Point mutations in a minibinder against a Balneolaceae response regulator

An arginine at the start of a helix, with further arginines on the following turns, marked the site on the target, a DNA-binding response regulator from Balneolaceae. A helical minibinder of 94 residues was mutated against it one position at a time. All structures and binding effects were computed, and none was tested experimentally.

Target sequence: MKNGDKQVTNTLTLLEAYSLLSRNECRVLRKMAEGKSNRQIARELFISKKTVENHICNIGCVLNKKGKGLVRAWIDKEQARFLHPK

Starting binder: SAAALRARLRRLFEEVANSPLSPEELNAFVFQFTLILAEIGDEEDAEEAERRGDEESEEERERRRRRRWKRRKRRYRRPFERAVRRARERQARQ

Co-folded model of the target and the binder:
Amino acid sequence: MKNGDKQVTNTLTLLEAYSLLSRNECRVLRKMAEGKSNRQIARELFISKKTVENHICNIGCVLNKKGKGLVRAWIDKEQARFLHPK
Amino acid sequence: SAAALRARLRRLFEEVANSPLSPEELNAFVFQFTLILAEIGDEEDAEEAERRGDEESEEERERRRRRRWKRRKRRYRRPFERAVRRARERQARQ
């Protein structure tokens, strides 16, 4: 029973982590999914490019995708899975 | 439209309930949930801004958007958690 709850605990923790994303972090994530550059995202959201980079870093921390380009790579992977169901 | 997006969210919850719920699949489902919810929020906030006109300061408008965003997350989190629970119960029977 104790080890049998490991998957459930990780699932709840991940769900709780996603609930911590701010409105602007979710908007940044969506624009990344649309293929927009950090510069375009900054322009469209009326924030600095540095602020966009900070949002991407926070998204990576929340989703355990720390590292250069890992959030974008993950987005590309997940979009391919849902746009081309097998 | 917001109605179409809400219907898409309901379909996502059914997909979750029928999924084996690996950590990778849960990440994909939470990703889609987040994108759909952000889209709903953008459409609803745009409609509200049109109704209210230009009398609010940008700070007041942003504060209202944050409150509505928190409410949306809370409103839709429970159905998502229910779908996850259903999927876990299916896995336990296997």
């Amino acid at each position: 029973m104790k080890n049998g709850d490991k998957q459930v605990t990780n699932t709840l923790t991940l769900l709780e982590a996603y609930s911590l994303l701010s409105r602007n972090e979710c908007r940044v994530l969506r624009k990344m999914a649309e293929g927009k550059s950090n510069r375009q995202i900054a322009r469209e959201l009326f924030i600095s490019k540095k602020t966009v980079e900070n949002h991407i870093c926070n998204i990576g921390c929340v989703l355990n995708k720390k590292g250069k380009g890992l959030v974008r790579a993950w987005i590309d992977k997940e979009q391919a899975r849902f746009l081309h169901p097998k | 439209s917001a109605a179409a997006l809400r219907a898409r969210l309901r379909r996502l919850f059914e997909e979750v309930a029928n999924s084996p719920l690996s950590p990778e699949e849960l990440n994909a489902f939470v990703f889609q949930f987040t994108l759909i919810l952000a889209e709903i929020g953008d459409e609803e906030d745009a409609e509200e801004a049109e109704r209210r006109g230009d009398e609010e300061s940008e700070e007041e408008r942003e504060r209202r958007r944050r409150r509505r965003w928190k409410r949306r997350k809370r409103r839709y989190r429970r159905p998502f958690e229910r779908a996850v629970r259903r999927a876990r119960e299916r896995q336990a029977r296997q």

In the starting model, binder helix 2 lay across the site, with V30, F31 and L35 on largely nonpolar surface and its acidic residues facing target R23, R27 and R30. Helix 3 ran alongside, reaching target L15 and the stretch from S19 to C26. The starting design served as the first running best.

The first design carried D42→Q in binder helix 2, where the aspartate formed salt bridges with target R27 and R30. The mutation was annotated as affinity-reducing in the prediction. No reliable pose emerged, which suggested that a neutral amide could not replace a negative charge beside these arginines.

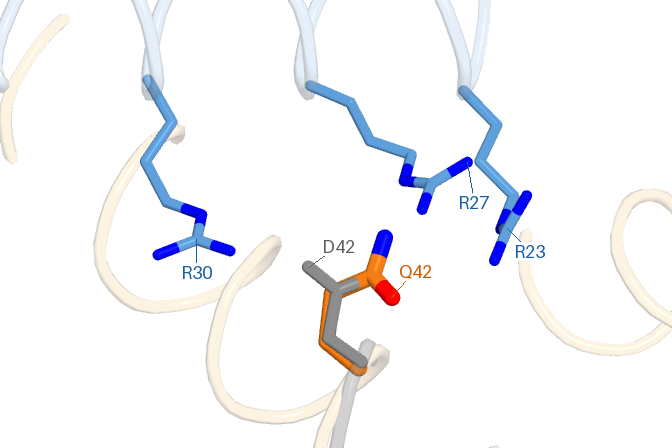
D42→Q, laid onto the earlier pose, with target R23, R27 and R30; close-ups show the old side chain in gray, the new in orange and target residues in blue. The close-ups each come from a single predicted structure, whose polar contacts are dashed; only those that persist from model to model count as bonds in the text.

Next, P23→K was examined, at a helix 2 proline that grazed target Q7. Predicted binding was essentially unaffected. The lysine found no lasting partner, and binder N27 left target W74, apparently at little cost.

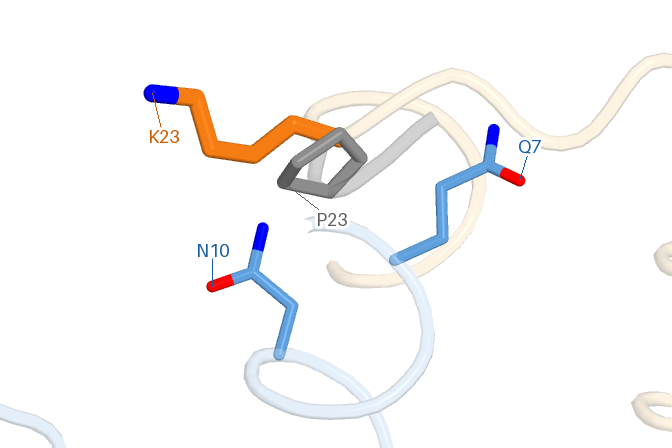
P23→K with target Q7 and N10.

R77→Q replaced a helix 3 arginine in light contact with target E16 and S19. In terms of modelled binding, it was a step backward from the running best. The design could not be placed with confidence. Attraction to E16 may have mattered, although such faint contacts did not establish a cause.

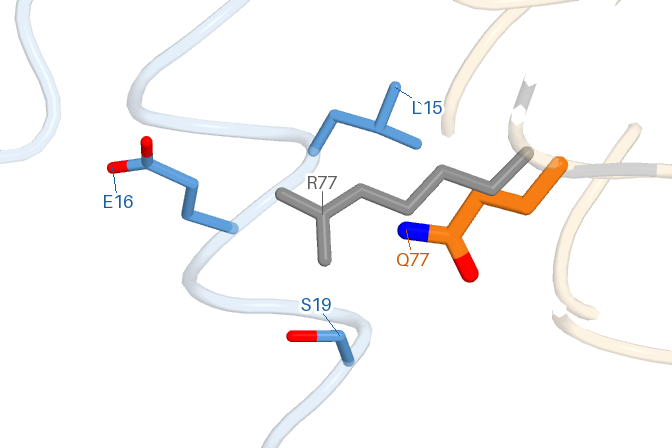
R77→Q with target L15, E16 and S19.

D42→E lengthened the acidic side chain that bridged target R27 and R30. It was computed to be affinity-neutral. The glutamate held R27 but not R30, while binder E25 gained a salt bridge with target R81. Together with the glutamine result, this implied that charge mattered more here than length.

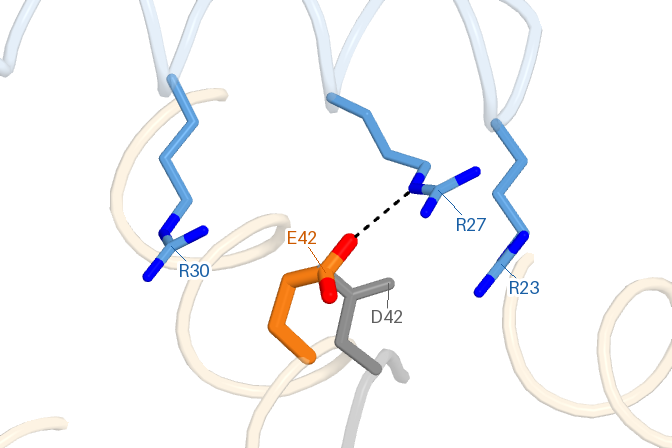
D42→E with target R23, R27 and R30.

The next design tested E24→W in helix 2, where the glutamate paired with target K77 and R81. Predicted binding was little changed. The tryptophan rested against the same residues, and binder W69 gained a hydrogen bond to the target L21 backbone. Packing along these long side chains may have offset the lost salt bridges.

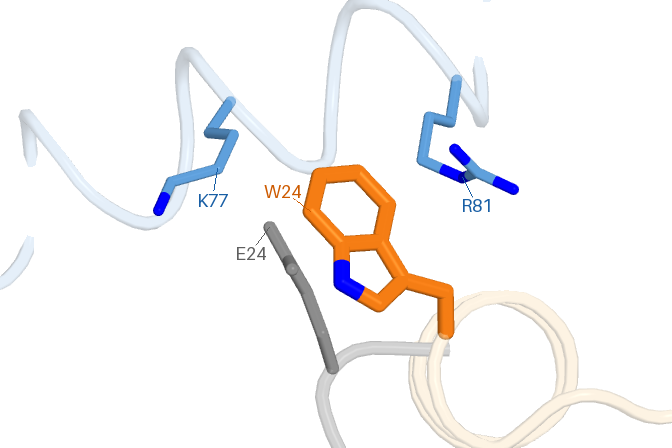
E24→W with target K77 and R81.

R88→M altered an arginine late in helix 3 that brushed target T11 and L12. For predicted binding, it was a large improvement, and this design became the running best. The methionine settled against target L12, probably suiting that nonpolar surface better than a charged group had. Elsewhere, binder L12 reached target F82, binder N27 hydrogen-bonded to target T11, and a backbone hydrogen bond linked binder A28 with target E78. The hydrogen bond from binder K73 to the target L21 backbone was lost.

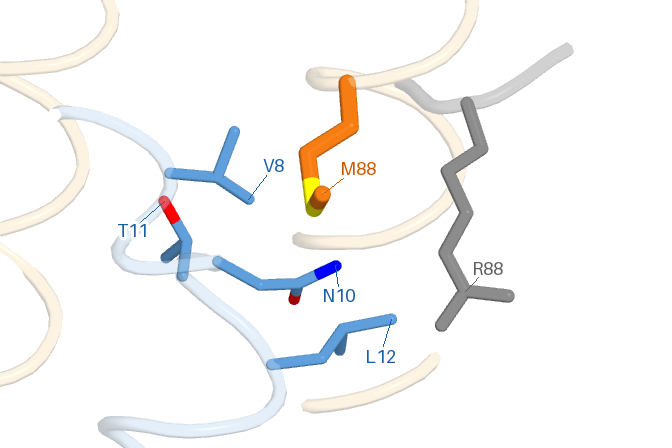
R88→M with target V8, N10, T11 and L12.

On this background, P23→E replaced the proline, which now lay at the fringe of target T11. The prediction classed it as strongly affinity-reducing. The glutamate only skimmed target Q7 and N10, and binder K73 regained its bond to target L21, so the contacts did not explain the drop. Loss of proline alone was a doubtful cause, since lysine had been tolerated in the starting design.

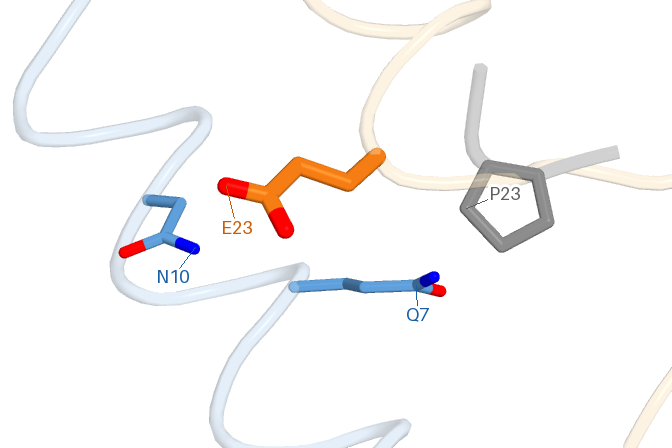
P23→E with target Q7 and N10, the old binder laid onto the new pose.

K73→Q was then examined in helix 3, where the lysine hydrogen-bonded to the backbone of target S19. Computed binding was largely unaffected. The glutamine kept only a faint contact with S19, suggesting that the hydrogen bond contributed little.

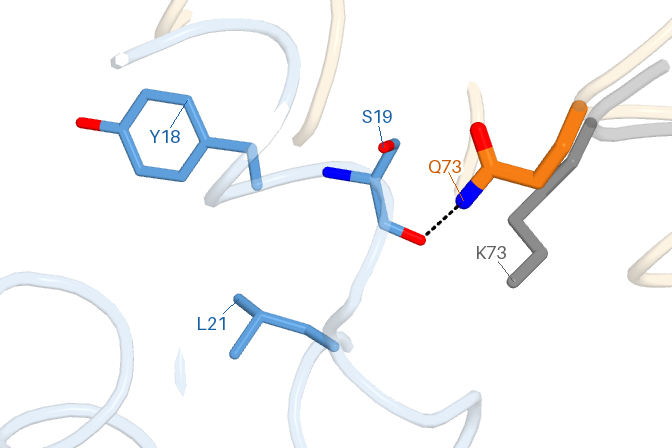
K73→Q with target Y18, S19 and L21.

E25→Y changed a helix 2 glutamate that lay against target P85. In modelled binding, it was a large step backward. The tyrosine had no stable partner, the N27 and A28 hydrogen bonds disappeared, and binder A28 left target R81. New helix 3 contacts, including a salt bridge from binder R77 to target E16, evidently did not compensate for the loosening of helix 2.

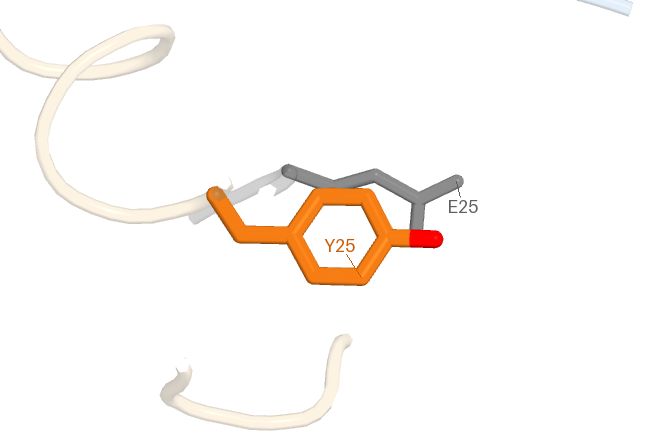
E25→Y, the old binder laid onto the new pose, with no target residue close enough to draw.

E24→W was revisited in the running best, where the glutamate now simply leaned on target R81. The computed annotation was affinity-neutral. The tryptophan preserved that contact, and binder R77 gained a hydrogen bond to target S19. On both backgrounds, this position seemed to accept either an acid or a large ring.

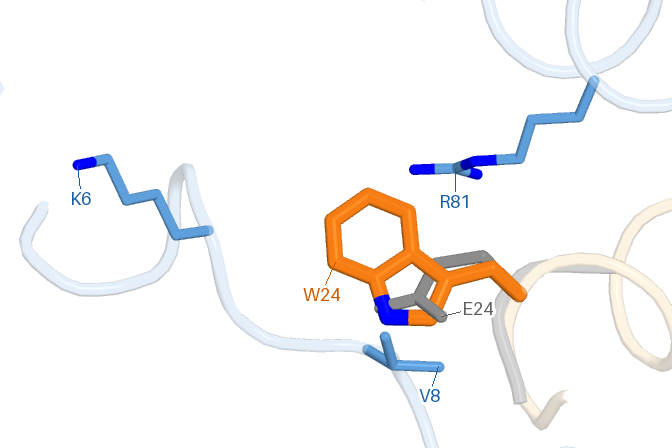
E24→W with target K6, V8 and R81.

Another design tested R65→Y, at a helix 3 arginine that lay against target R23 despite their like charges. Predicted binding was diminished. The tyrosine still touched R23, but the pose shifted: binder D42 and W69 lost their contacts with R23, and the N27 hydrogen bond broke. Binder R61 also came close to R23, so any relief from repulsion was probably outweighed by the rearrangement.

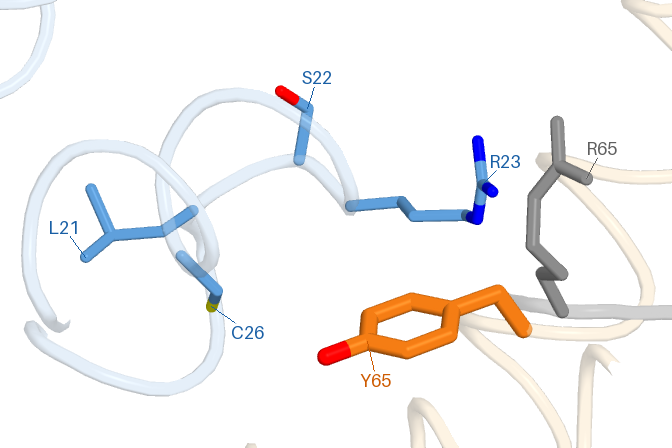
R65→Y with target L21, S22, R23 and C26, the old binder laid onto the new pose.

W69→F reduced the helix 3 ring that covered target S22, R23 and C26. In terms of expected binding, it was an improvement, and the design became the running best, carrying both M88 and F69. The phenylalanine covered the same residues, and binder K73 now rested against target S19. The smaller ring may have let the helix sit more snugly.

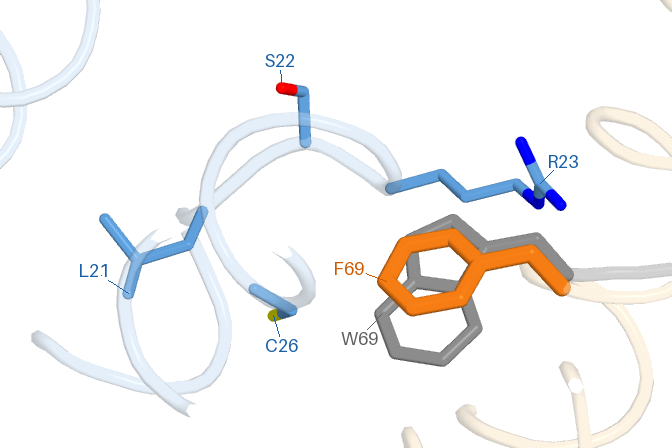
W69→F with target L21, S22, R23 and C26.

R66→E reversed the charge of a helix 3 residue in marginal contact with target R23. It was predicted to be strongly affinity-reducing. The glutamate hydrogen-bonded to the R23 backbone, and binder E62 to target N24. At the other end of the site, however, binder L12 left target F82, and binder A28 lost target E78 and R81. The local gains may have drawn the binder away from more valuable contacts.

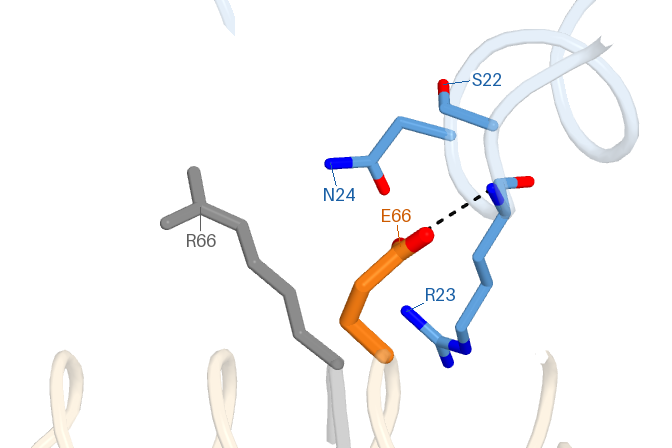
R66→E with target S22, R23 and N24.

L12→F was examined next, at the binder helix 1 leucine that met target F82. Modelled binding was greatly diminished. The phenylalanine made no consistent contact, the N27 and A28 hydrogen bonds were lost, and binder E24 left target R81, although binder E25 paired with it. The ring was probably too bulky to take the leucine's place.

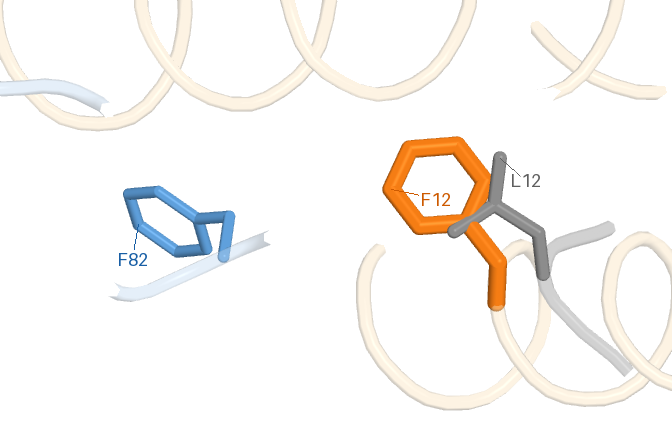
L12→F with target F82.

R65→Y was tried again, now alongside F69, with the arginine still against target R23. For predicted binding, it was a step backward from the running best. The tyrosine retained R23, but binder A38 and F69 both lost target C26. On both backgrounds, the ring appeared to disturb neighbouring contacts that the flexible arginine allowed.

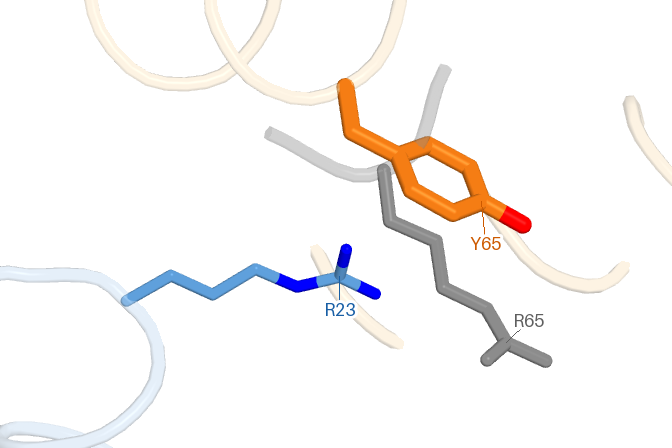
R65→Y with target R23.

R85→S shortened a helix 3 side chain that rested on target L12. The prediction marked it affinity-neutral. The serine scarcely reached the leucine, and binder K73 no longer lay against target S19. Both contacts seemed dispensable, perhaps because binder V84 and M88 also covered target L12.

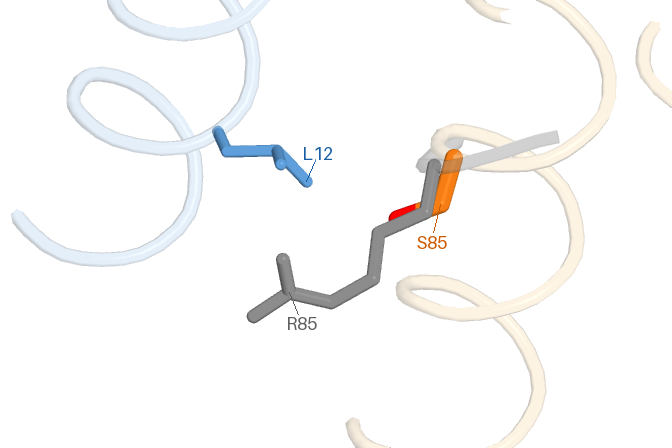
R85→S with target L12.

V30→Y was tested in helix 2, where the valine nestled among target T11, L15 and Y18. Computed binding was sharply diminished. The tyrosine touched target L14, L15 and Y18 and hydrogen-bonded to the T11 backbone, but binder N27 lost target T11 and L14, and binder L12 lost target F82. The ring probably crowded out its neighbours.

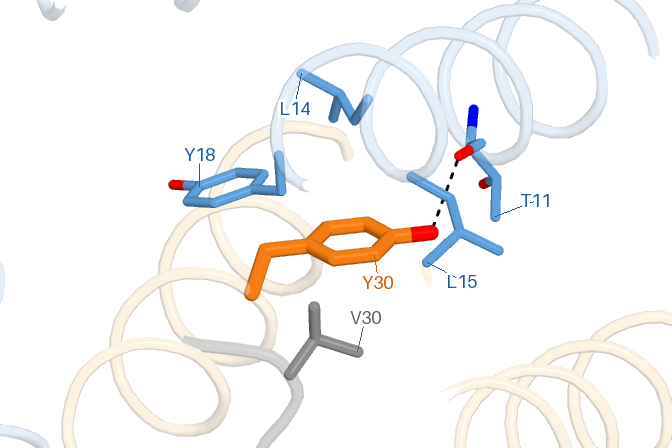
V30→Y with target T11, L14, L15 and Y18.

V30→I added a single carbon to the same valine between target T11, L15 and Y18. In terms of predicted binding, it fell behind the running best. The isoleucine kept these partners, but binder L26 and V84 lost target T11, and V84 also lost target L12. With tyrosine costing more than isoleucine, the space appeared to have little room beyond valine.

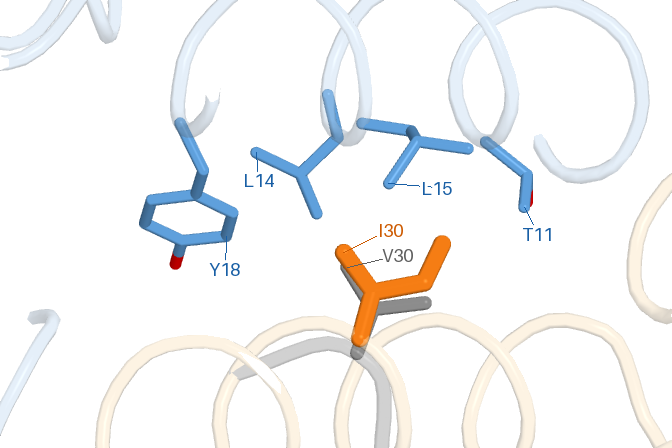
V30→I with target T11, L14, L15 and Y18.

The best design overall combined R88→M and W69→F. Its predicted binding was far better than that of the starting design, and its interface was modelled with confidence.

Final binder: SAAALRARLRRLFEEVANSPLSPEELNAFVFQFTLILAEIGDEEDAEEAERRGDEESEEERERRRRRRFKRRKRRYRRPFERAVRRAMERQARQ

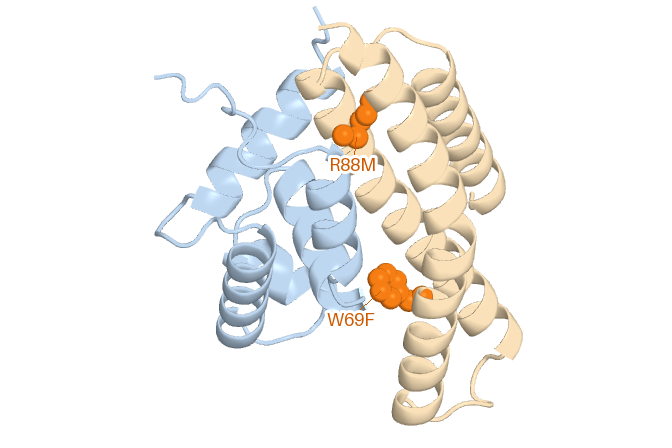
The final complex, with the target in pale blue, the binder in pale orange and the side chains that differ from the start as orange spheres.

Overall, the predictions favored closely fitted nonpolar side chains on the binder: methionine at 88 against target N10, T11 and L12, phenylalanine at 69 over target S22, R23 and C26, valine at 30 among target T11, L15 and Y18, and leucine at 12 against target F82. Binder F31 and L35, never varied, covered the surface around target L29. Beside target R23, R27 and R30, the models favored an acid at binder position 42, with aspartate and glutamate about equal.

The predictions also favored keeping binder E25, R65, R66 and R77, while positions 24, 73 and 85 tolerated the replacements tried. They disfavored extra bulk at 12 and 30, tyrosine at 25 or 65, glutamine at 42 or 77, and glutamate at 23 or 66. The largest predicted losses often coincided with loss of the binder N27 and A28 hydrogen bonds or of the contact between binder L12 and target F82, so a new local contact seemed worth little if it unseated these.